User: The target is the phosphopantetheine attachment site from Noviherbaspirillum humi.

Target sequence: MTTTADLDPGLLAQVGTLLVHVLGLQKDECALRAETPLLHHLPQLDSMGVMQLLTALEEQFGIAVDDSDISSATFETLGSLTAYVAAARQA

Starting minibinder: RRRRRRRRRRIEFKVDLLVRIFELFFSGHKDKEGKEKMVDNIEDDMEEFKEFIKEILEEDDDDDDDDITDEEIEEMMEELYEVLKKLLR

Computed backbone of the complex, before any changes:
Amino acid sequence: MTTTADLDPGLLAQVGTLLVHVLGLQKDECALRAETPLLHHLPQLDSMGVMQLLTALEEQFGIAVDDSDISSATFETLGSLTAYVAAARQA
Amino acid sequence: RRRRRRRRRRIEFKVDLLVRIFELFFSGHKDKEGKEKMVDNIEDDMEEFKEFIKEILEEDDDDDDDDITDEEIEEMMEELYEVLKKLLR
Repeated sequence: MTTTADLDPGLLAQVGTLLVHVLGLQKDECALRAETPLLHHLPQLDSMGVMQLLTALEEQFGIAVDDSDISSATFETLGSLTAYVAAARQA
Repeated sequence: RRRRRRRRRRIEFKVDLLVRIFELFFSGHKDKEGKEKMVDNIEDDMEEFKEFIKEILEEDDDDDDDDITDEEIEEMMEELYEVLKKLLR
């Protein structure tokens, strides 16, 4: 049960960099901060974009994403996604 | 504990994930025009997803189990398409 307040800033940067890379974002299109909104705020983050991002997260961080983890809360902000990655690595 | 479940069910998990992701996006589009655009895009998304699955299978070269054929992938895609059509009802 990891909260955004406990996030490793290095992990946040890694997840954000992966997001930018996967979605092909320009550096000024998405601030890499915990409060940066994702779902419904990035037009590049469509259904296949989410699938590609999750697969890249699995490969980079060695985690297994389960379908029960997919919710609007998980993808609300960069911080919530990073907290999910942090929790999944510890599981 | 080993991640045997992950390896054995890697492709099944990807289909389940995609269904869940579409549900997430469909719940955000309640008007008729938004749903029609999603239906028009489903075939392109399915083709992208099929290529994505093929890439996953190529990356898993050290697995000697030949569990998934092209015909099985096509069957999974057809089942996924039918599930997605039901979500648009």

Advisor: All structures and binding effects here are computed estimates, untested by experiment.

User: Would p.Met46Leu strengthen the binder's grip on the target?

Advisor: Yes, predicted binding strengthens, and this variant becomes the template, the best design so far. Neither side chain at this position in the binder's second helix steadily touches the target, so contacts don't explain the gain.

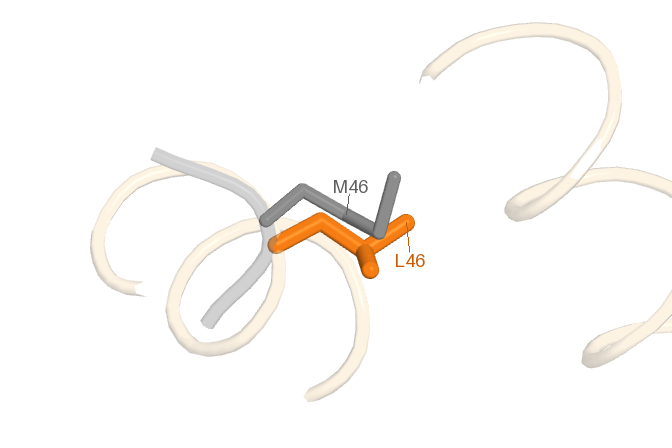
p.Met46Leu, with the old side chain gray and the new one orange; target residues, blue in other close-ups, are too distant to draw. In every panel, a dashed line is a polar contact in that particular model; the text goes by what most predictions agree on, which may be fewer bonds.

User: How do p.Lys14Tyr and p.Phe25Gln affect the thermodynamic favourability of binding?

Advisor: It goes down in the prediction, so the template stays. In the first helix, Tyr14 rests on target Met51 but loses lysine's salt bridge to Glu58 and hydrogen bond to Thr55. Phe25 lies against target Leu39, Leu45, Asp46, Ser47 and Val50; glutamine keeps only Asp46 and a hydrogen bond to Leu45's backbone. Either loss could be responsible.

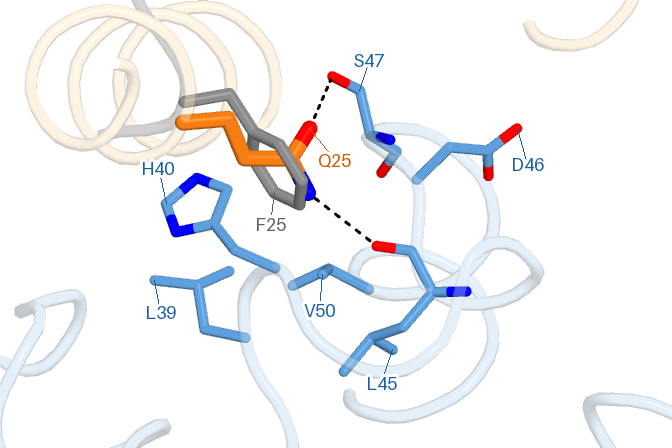
p.Phe25Gln beside target Leu39, Leu45, Asp46, Ser47 and Val50.

User: Explain what p.Arg20Glu with p.Gly28Ala does to binding.

Advisor: The pair severely impairs predicted binding, leaving no reliable bound arrangement. In the template, Gly28 grazes target His40, and Arg20 lies against target Asp67 and Ile70. Glutamate might repel Asp67, though the changes aren't separated.

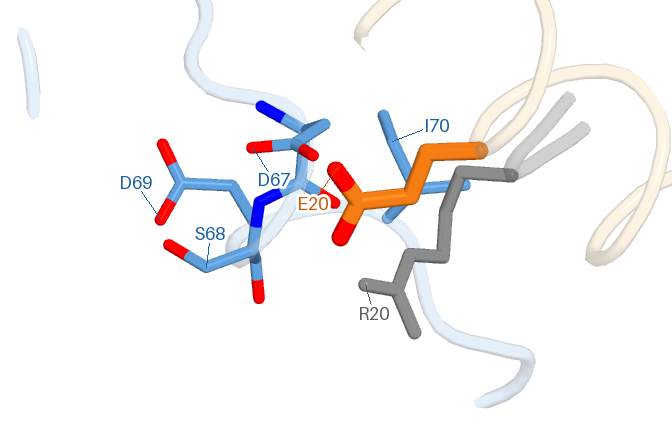
p.Arg20Glu overlaid on the template's pose, near target Asp67 and Ile70.

User: What is the net effect of giving the template p.Phe49Leu?

Advisor: A large predicted loss. Leucine still touches target Met48, but the binder's neighbouring Glu48 no longer does. Despite new contacts elsewhere, the broad aromatic ring probably supports this patch better.

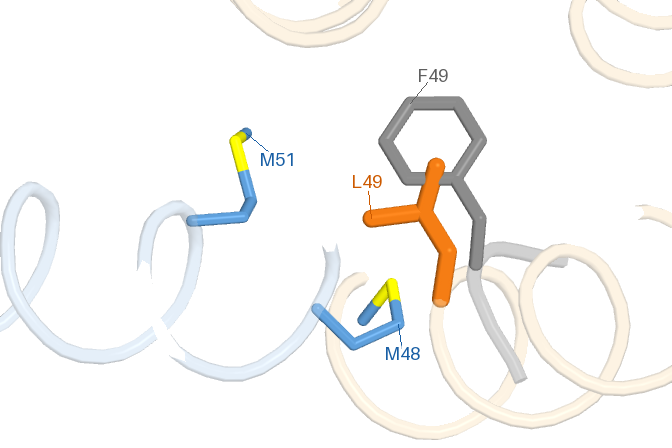
p.Phe49Leu beside target Met48 and Met51.

User: Tell me if p.Leu18Val with p.Gly28Leu compromises binding.

Advisor: Yes, modelled binding is compromised, and the binder shifts. Leu18's contact with target Met51 gives way to valine brushing Leu39 and Ser72, while Leu28 finds no steady partner. Binder Leu24 and Phe25 also lose hydrophobic contacts. Either change could drive the shift.

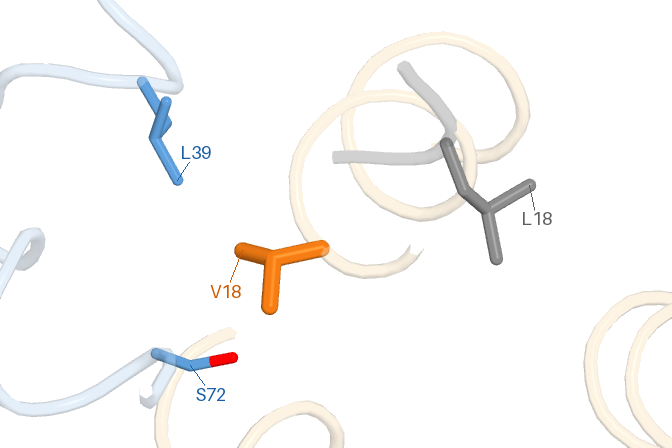
p.Leu18Val near target Leu39 and Ser72, with the old binder overlaid on the new pose.

User: Would p.Phe22Tyr with p.Asp45Glu strengthen the grip?

Advisor: No, predicted binding stays roughly where it was, and neither change is kept. Tyr22 preserves the ring's contact with target Ser47. Binder residue 45 leaves target Met48 and approaches the like-charged Asp46, while binder Phe52 gains contacts that may compensate.

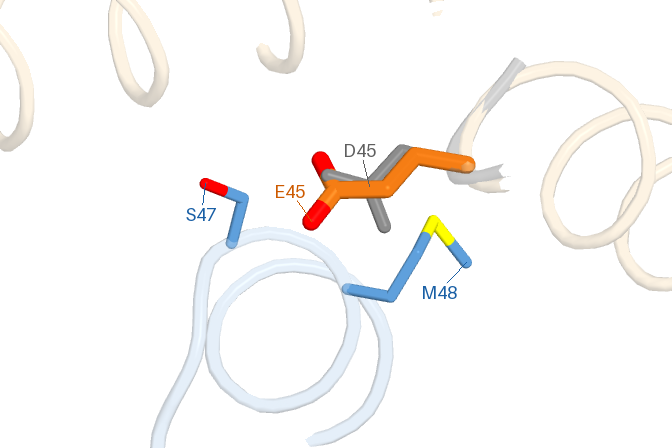
p.Asp45Glu beside target Ser47 and Met48.

User: How do p.Phe52Leu and p.Glu59Arg affect the favourability of binding?

Advisor: It goes up in the prediction, making this the template. Leu52 keeps phenylalanine's contact with target Thr55 and adds Met51. Binder Glu59 has no steady partner, whereas arginine forms a salt bridge with the target's own Glu59. Both plausibly help, although binder Lys14 loses its hydrogen bond to Thr55.

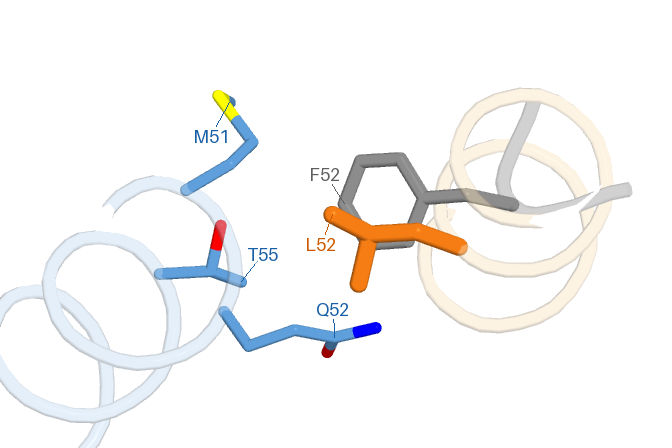
p.Phe52Leu beside target Met51, Gln52 and Thr55.

User: Explain what p.Phe22Leu does to binding.

Advisor: It sharply impairs predicted binding. Both side chains touch target Ser47, so the contacts don't show why. Since the tyrosine variant holds up, an aromatic ring may matter here.

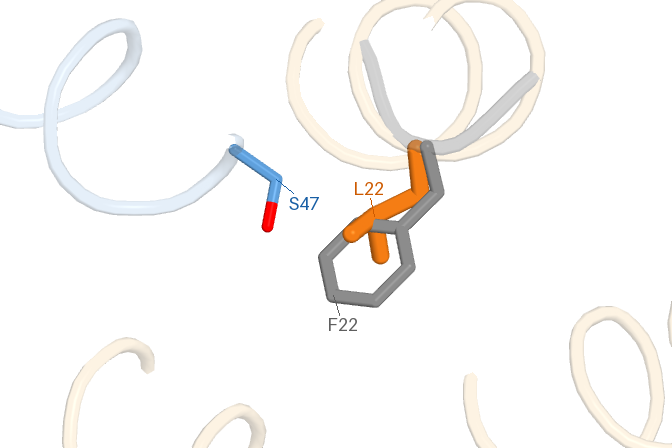
p.Phe22Leu beside target Ser47.

User: What is the net effect of combining p.Phe22Leu with p.Ile56Gln?

Advisor: A large predicted loss against the template. Leu22 still meets target Ser47, but isoleucine's packing on Thr55 dwindles to glutamine skimming Thr55 and Glu59. Binder Leu18 also leaves target Met51. Leu22 alone is already very costly, so glutamine's share is unclear.

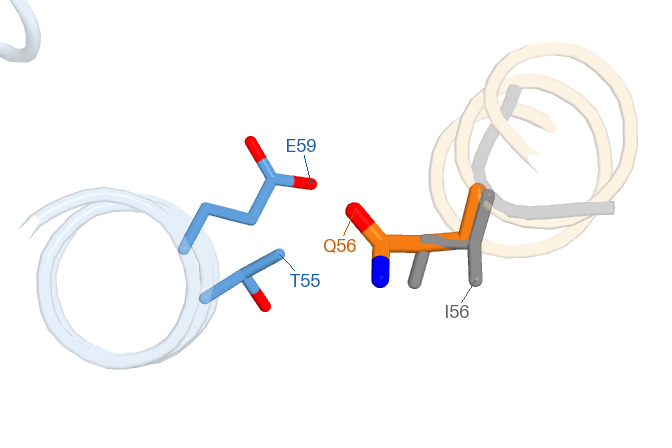
p.Ile56Gln near target Thr55 and Glu59.

User: Tell me if p.Ile21Val with p.Gly28Pro compromises binding.

Advisor: Yes, it is predicted to. Val21 retains isoleucine's contacts with target Ser47, Val50 and Met51, while Pro28 loses the light touch on His40. Binder Lys14 and Asp16 lose packing too. Proline may disturb the first helix, though it isn't isolated here.

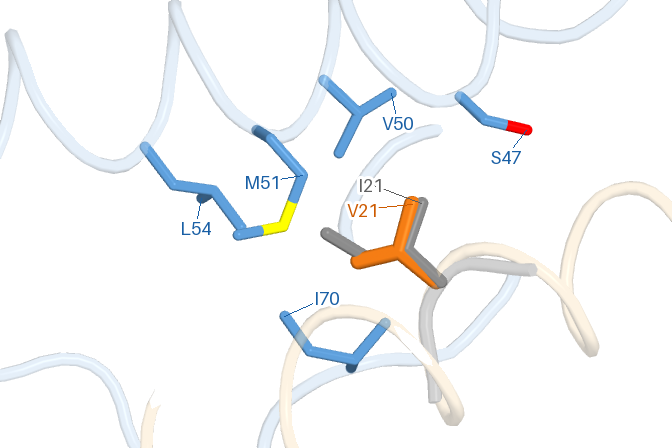
p.Ile21Val beside target Ser47, Val50 and Met51.

User: Would p.Asp45Glu with p.Glu48Asn strengthen the grip?

Advisor: No, the modelled grip weakens greatly. Binder Asn48 still touches target Met48, but Glu45 trades that contact for a hydrogen bond to Ser47 and sits near the negative Asp46. Glu45 also appears in a neutral variant, so repulsion alone is an incomplete explanation.

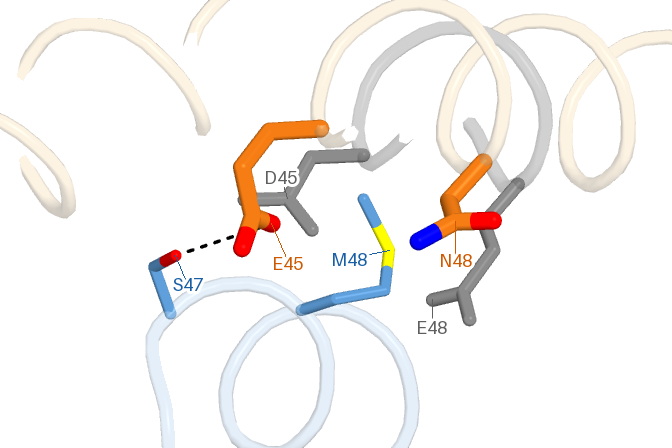
p.Asp45Glu and p.Glu48Asn beside target Ser47 and Met48.

User: How do p.Lys14Tyr and p.Ile21Trp affect the favourability of binding?

Advisor: It falls steeply in the prediction, with no dependable pose. Tyrosine cannot replace lysine's salt bridge to target Glu58, and tryptophan may be too bulky for isoleucine's place against Ser47, Val50 and Met51.

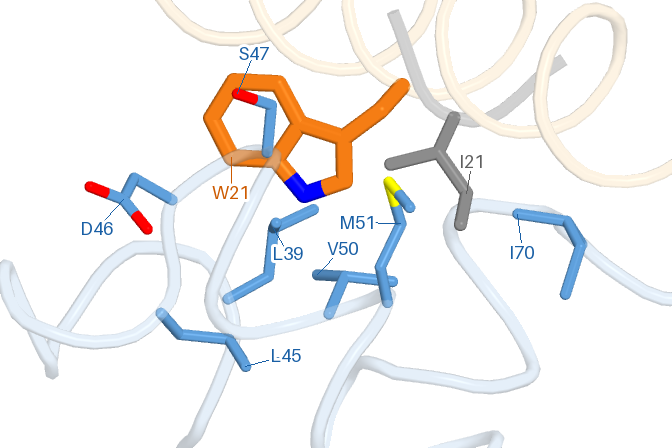
p.Ile21Trp among target Leu39, Ser47, Val50, Met51 and Ile70.

User: Explain what p.Arg20Leu with p.Gly28Ser does to binding.

Advisor: The pair badly impairs predicted binding, and the binder's placement becomes uncertain. Leucine lacks the charge that suits target Asp67 and cannot make arginine's hydrogen bond to Ile70's backbone. Both Arg20 replacements fare this way, suggesting arginine matters, but both accompany a change at Gly28, beside target His40.

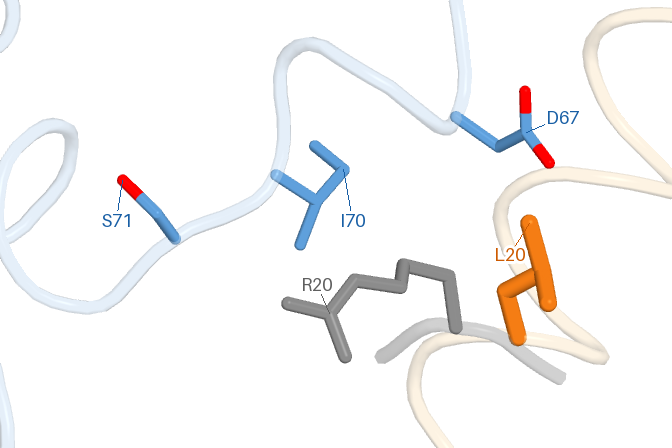
p.Arg20Leu overlaid on the template's pose, near target Asp67, Ile70 and Ser71.

User: What is the net effect of p.Phe25Glu with p.Ile56Asn?

Advisor: A net loss in predicted binding. Glu25 gives up the ring's broad packing and only brushes target His40, Asp46 and Ser47. Asn56 loosens the contact with target Thr55. Both positions seem to prefer hydrophobic side chains, though neither is isolated.

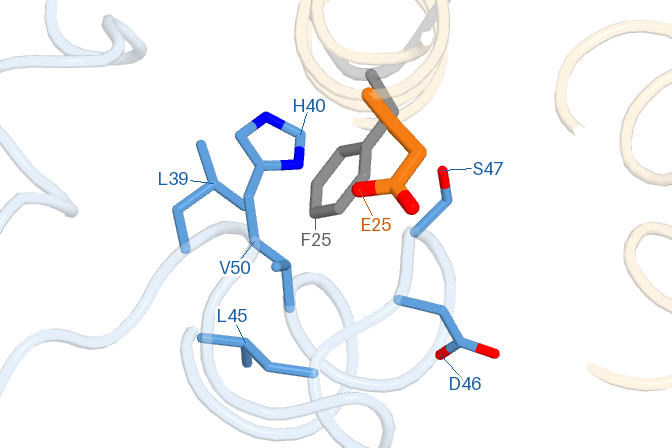
p.Phe25Glu near target Leu39, His40, Leu45, Asp46, Ser47 and Val50.

User: Tell me if p.Phe13Arg with p.Leu17Val compromises binding.

Advisor: It doesn't; predicted binding strengthens, and the template takes both. Phe13 has no steady partner, while arginine lightly reaches target Ala64 and Val65. Val17 keeps target Met51, Val65, Asp67 and Ile70, exchanging Leu54 for Asp66. Positive charge near this acidic loop may help, as may the smaller side chain.

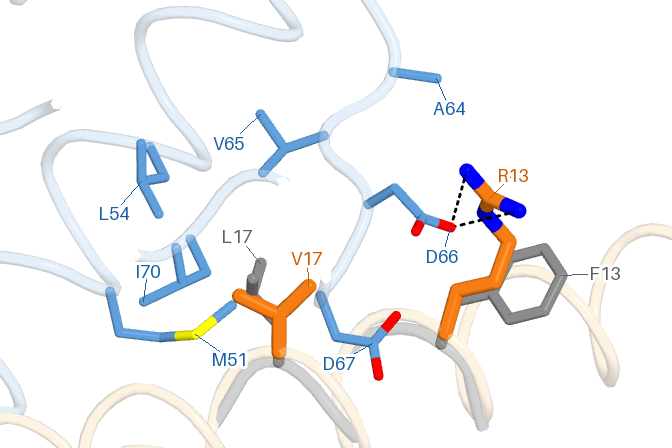
p.Leu17Val and p.Phe13Arg beside target Met51, Ala64, Val65, Asp66, Asp67 and Ile70.

User: Would p.Ile21Val alone strengthen the grip?

Advisor: No, computed binding stays about level, so Ile21 remains. Valine holds target Ser47, Val50 and Met51 and adds Ile70. This tolerance points toward proline as the earlier pair's problem, though the template has since changed.

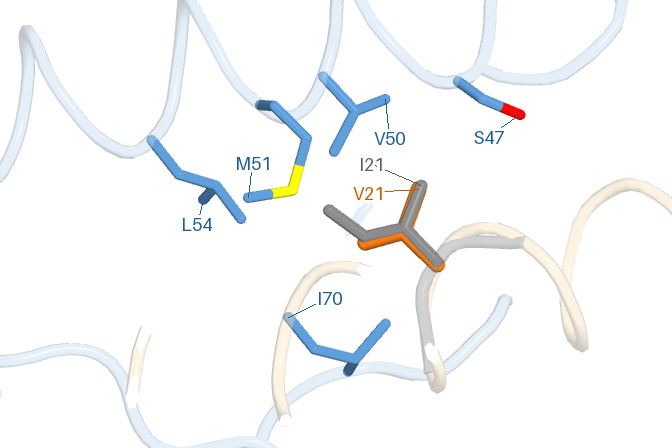
p.Ile21Val beside target Ser47, Val50, Met51 and Ile70.

User: How do p.Arg10Lys and p.Gly28His affect the favourability of binding?

Advisor: It rises in the prediction, and both enter the template. Lys10 loses arginine's salt bridge to target Glu59. However, where glycine has no steady contact, His28 packs against and hydrogen-bonds to target His40, which binder Phe25 now touches too. Histidine is the likelier contributor, but it isn't tried alone.

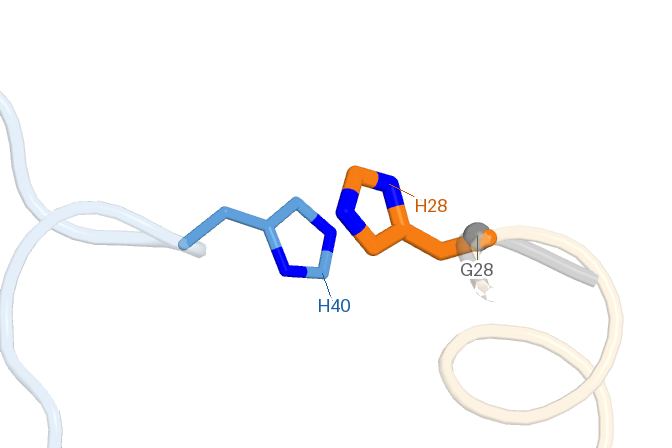
p.Gly28His beside target His40.

User: Explain what p.Val39Phe does to binding.

Advisor: It leaves predicted binding essentially unchanged and isn't kept. Neither side chain at this second-helix position steadily contacts the target, so the extra bulk apparently adds nothing.

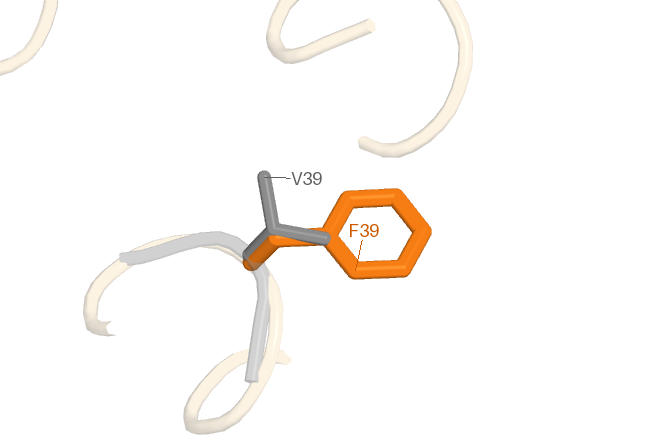
p.Val39Phe, with no target residue close enough to draw.

User: What is the net effect of p.Ile21Val on the current template?

Advisor: No appreciable predicted effect, so the template stands. Valine again adds target Ile70 to isoleucine's contacts with Ser47, Val50 and Met51, suggesting that either branched side chain fits.

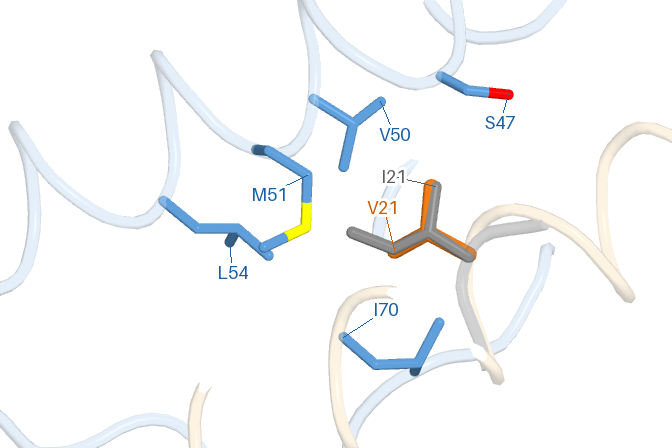
p.Ile21Val among target Ser47, Val50, Met51, Leu54 and Ile70.

User: Which design is best overall, and what does this target want?

Advisor: The best carries p.Arg10Lys, p.Phe13Arg, p.Leu17Val, p.Gly28His, p.Met46Leu, p.Phe52Leu and p.Glu59Arg. Its predicted binding is far better than the starting design's, with a confidently modelled interface.

Final sequence: RRRRRRRRRKIERKVDVLVRIFELFFSHHKDKEGKEKMVDNIEDDLEEFKELIKEILERDDDDDDDDITDEEIEEMMEELYEVLKKLLR

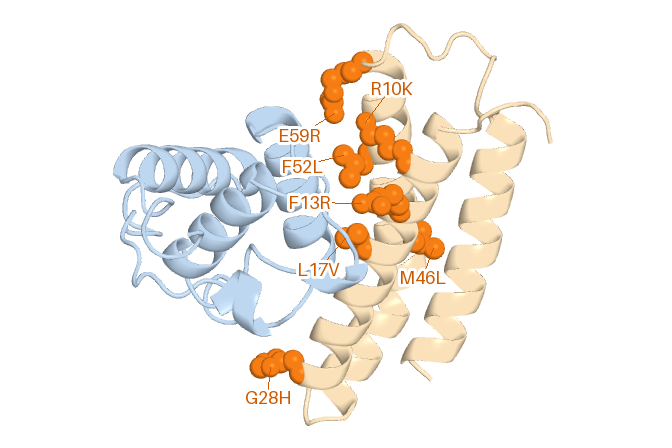
The final complex, with the target pale blue, the binder pale orange and changed side chains as orange spheres.

The predictions favor a hydrophobic centre around target Met51, formed by binder Val17, Leu18, Ile21 or Val21, and Phe49. They favor aromatic rings at binder positions 22, 25 and 49, against target Ser47, the Leu39 and Leu45 patch, and Met48 respectively. Binder Leu52 and Ile56 cover target Thr55.

Around that centre, they favor positive binder residues facing target acids: Arg13 with Asp66, Lys14 with Glu58, Arg20 with Asp67 and Arg59 with Glu59. Binder His28 adds a hydrogen bond to target His40.

The clearest changes to avoid are leucine at binder position 22 or 49. On evidence from paired changes, the predictions also disfavor losing Lys14 or Arg20, polar residues at 25 or 56, valine at 18, tryptophan at 21, proline at 28, and Glu45 together with Asn48.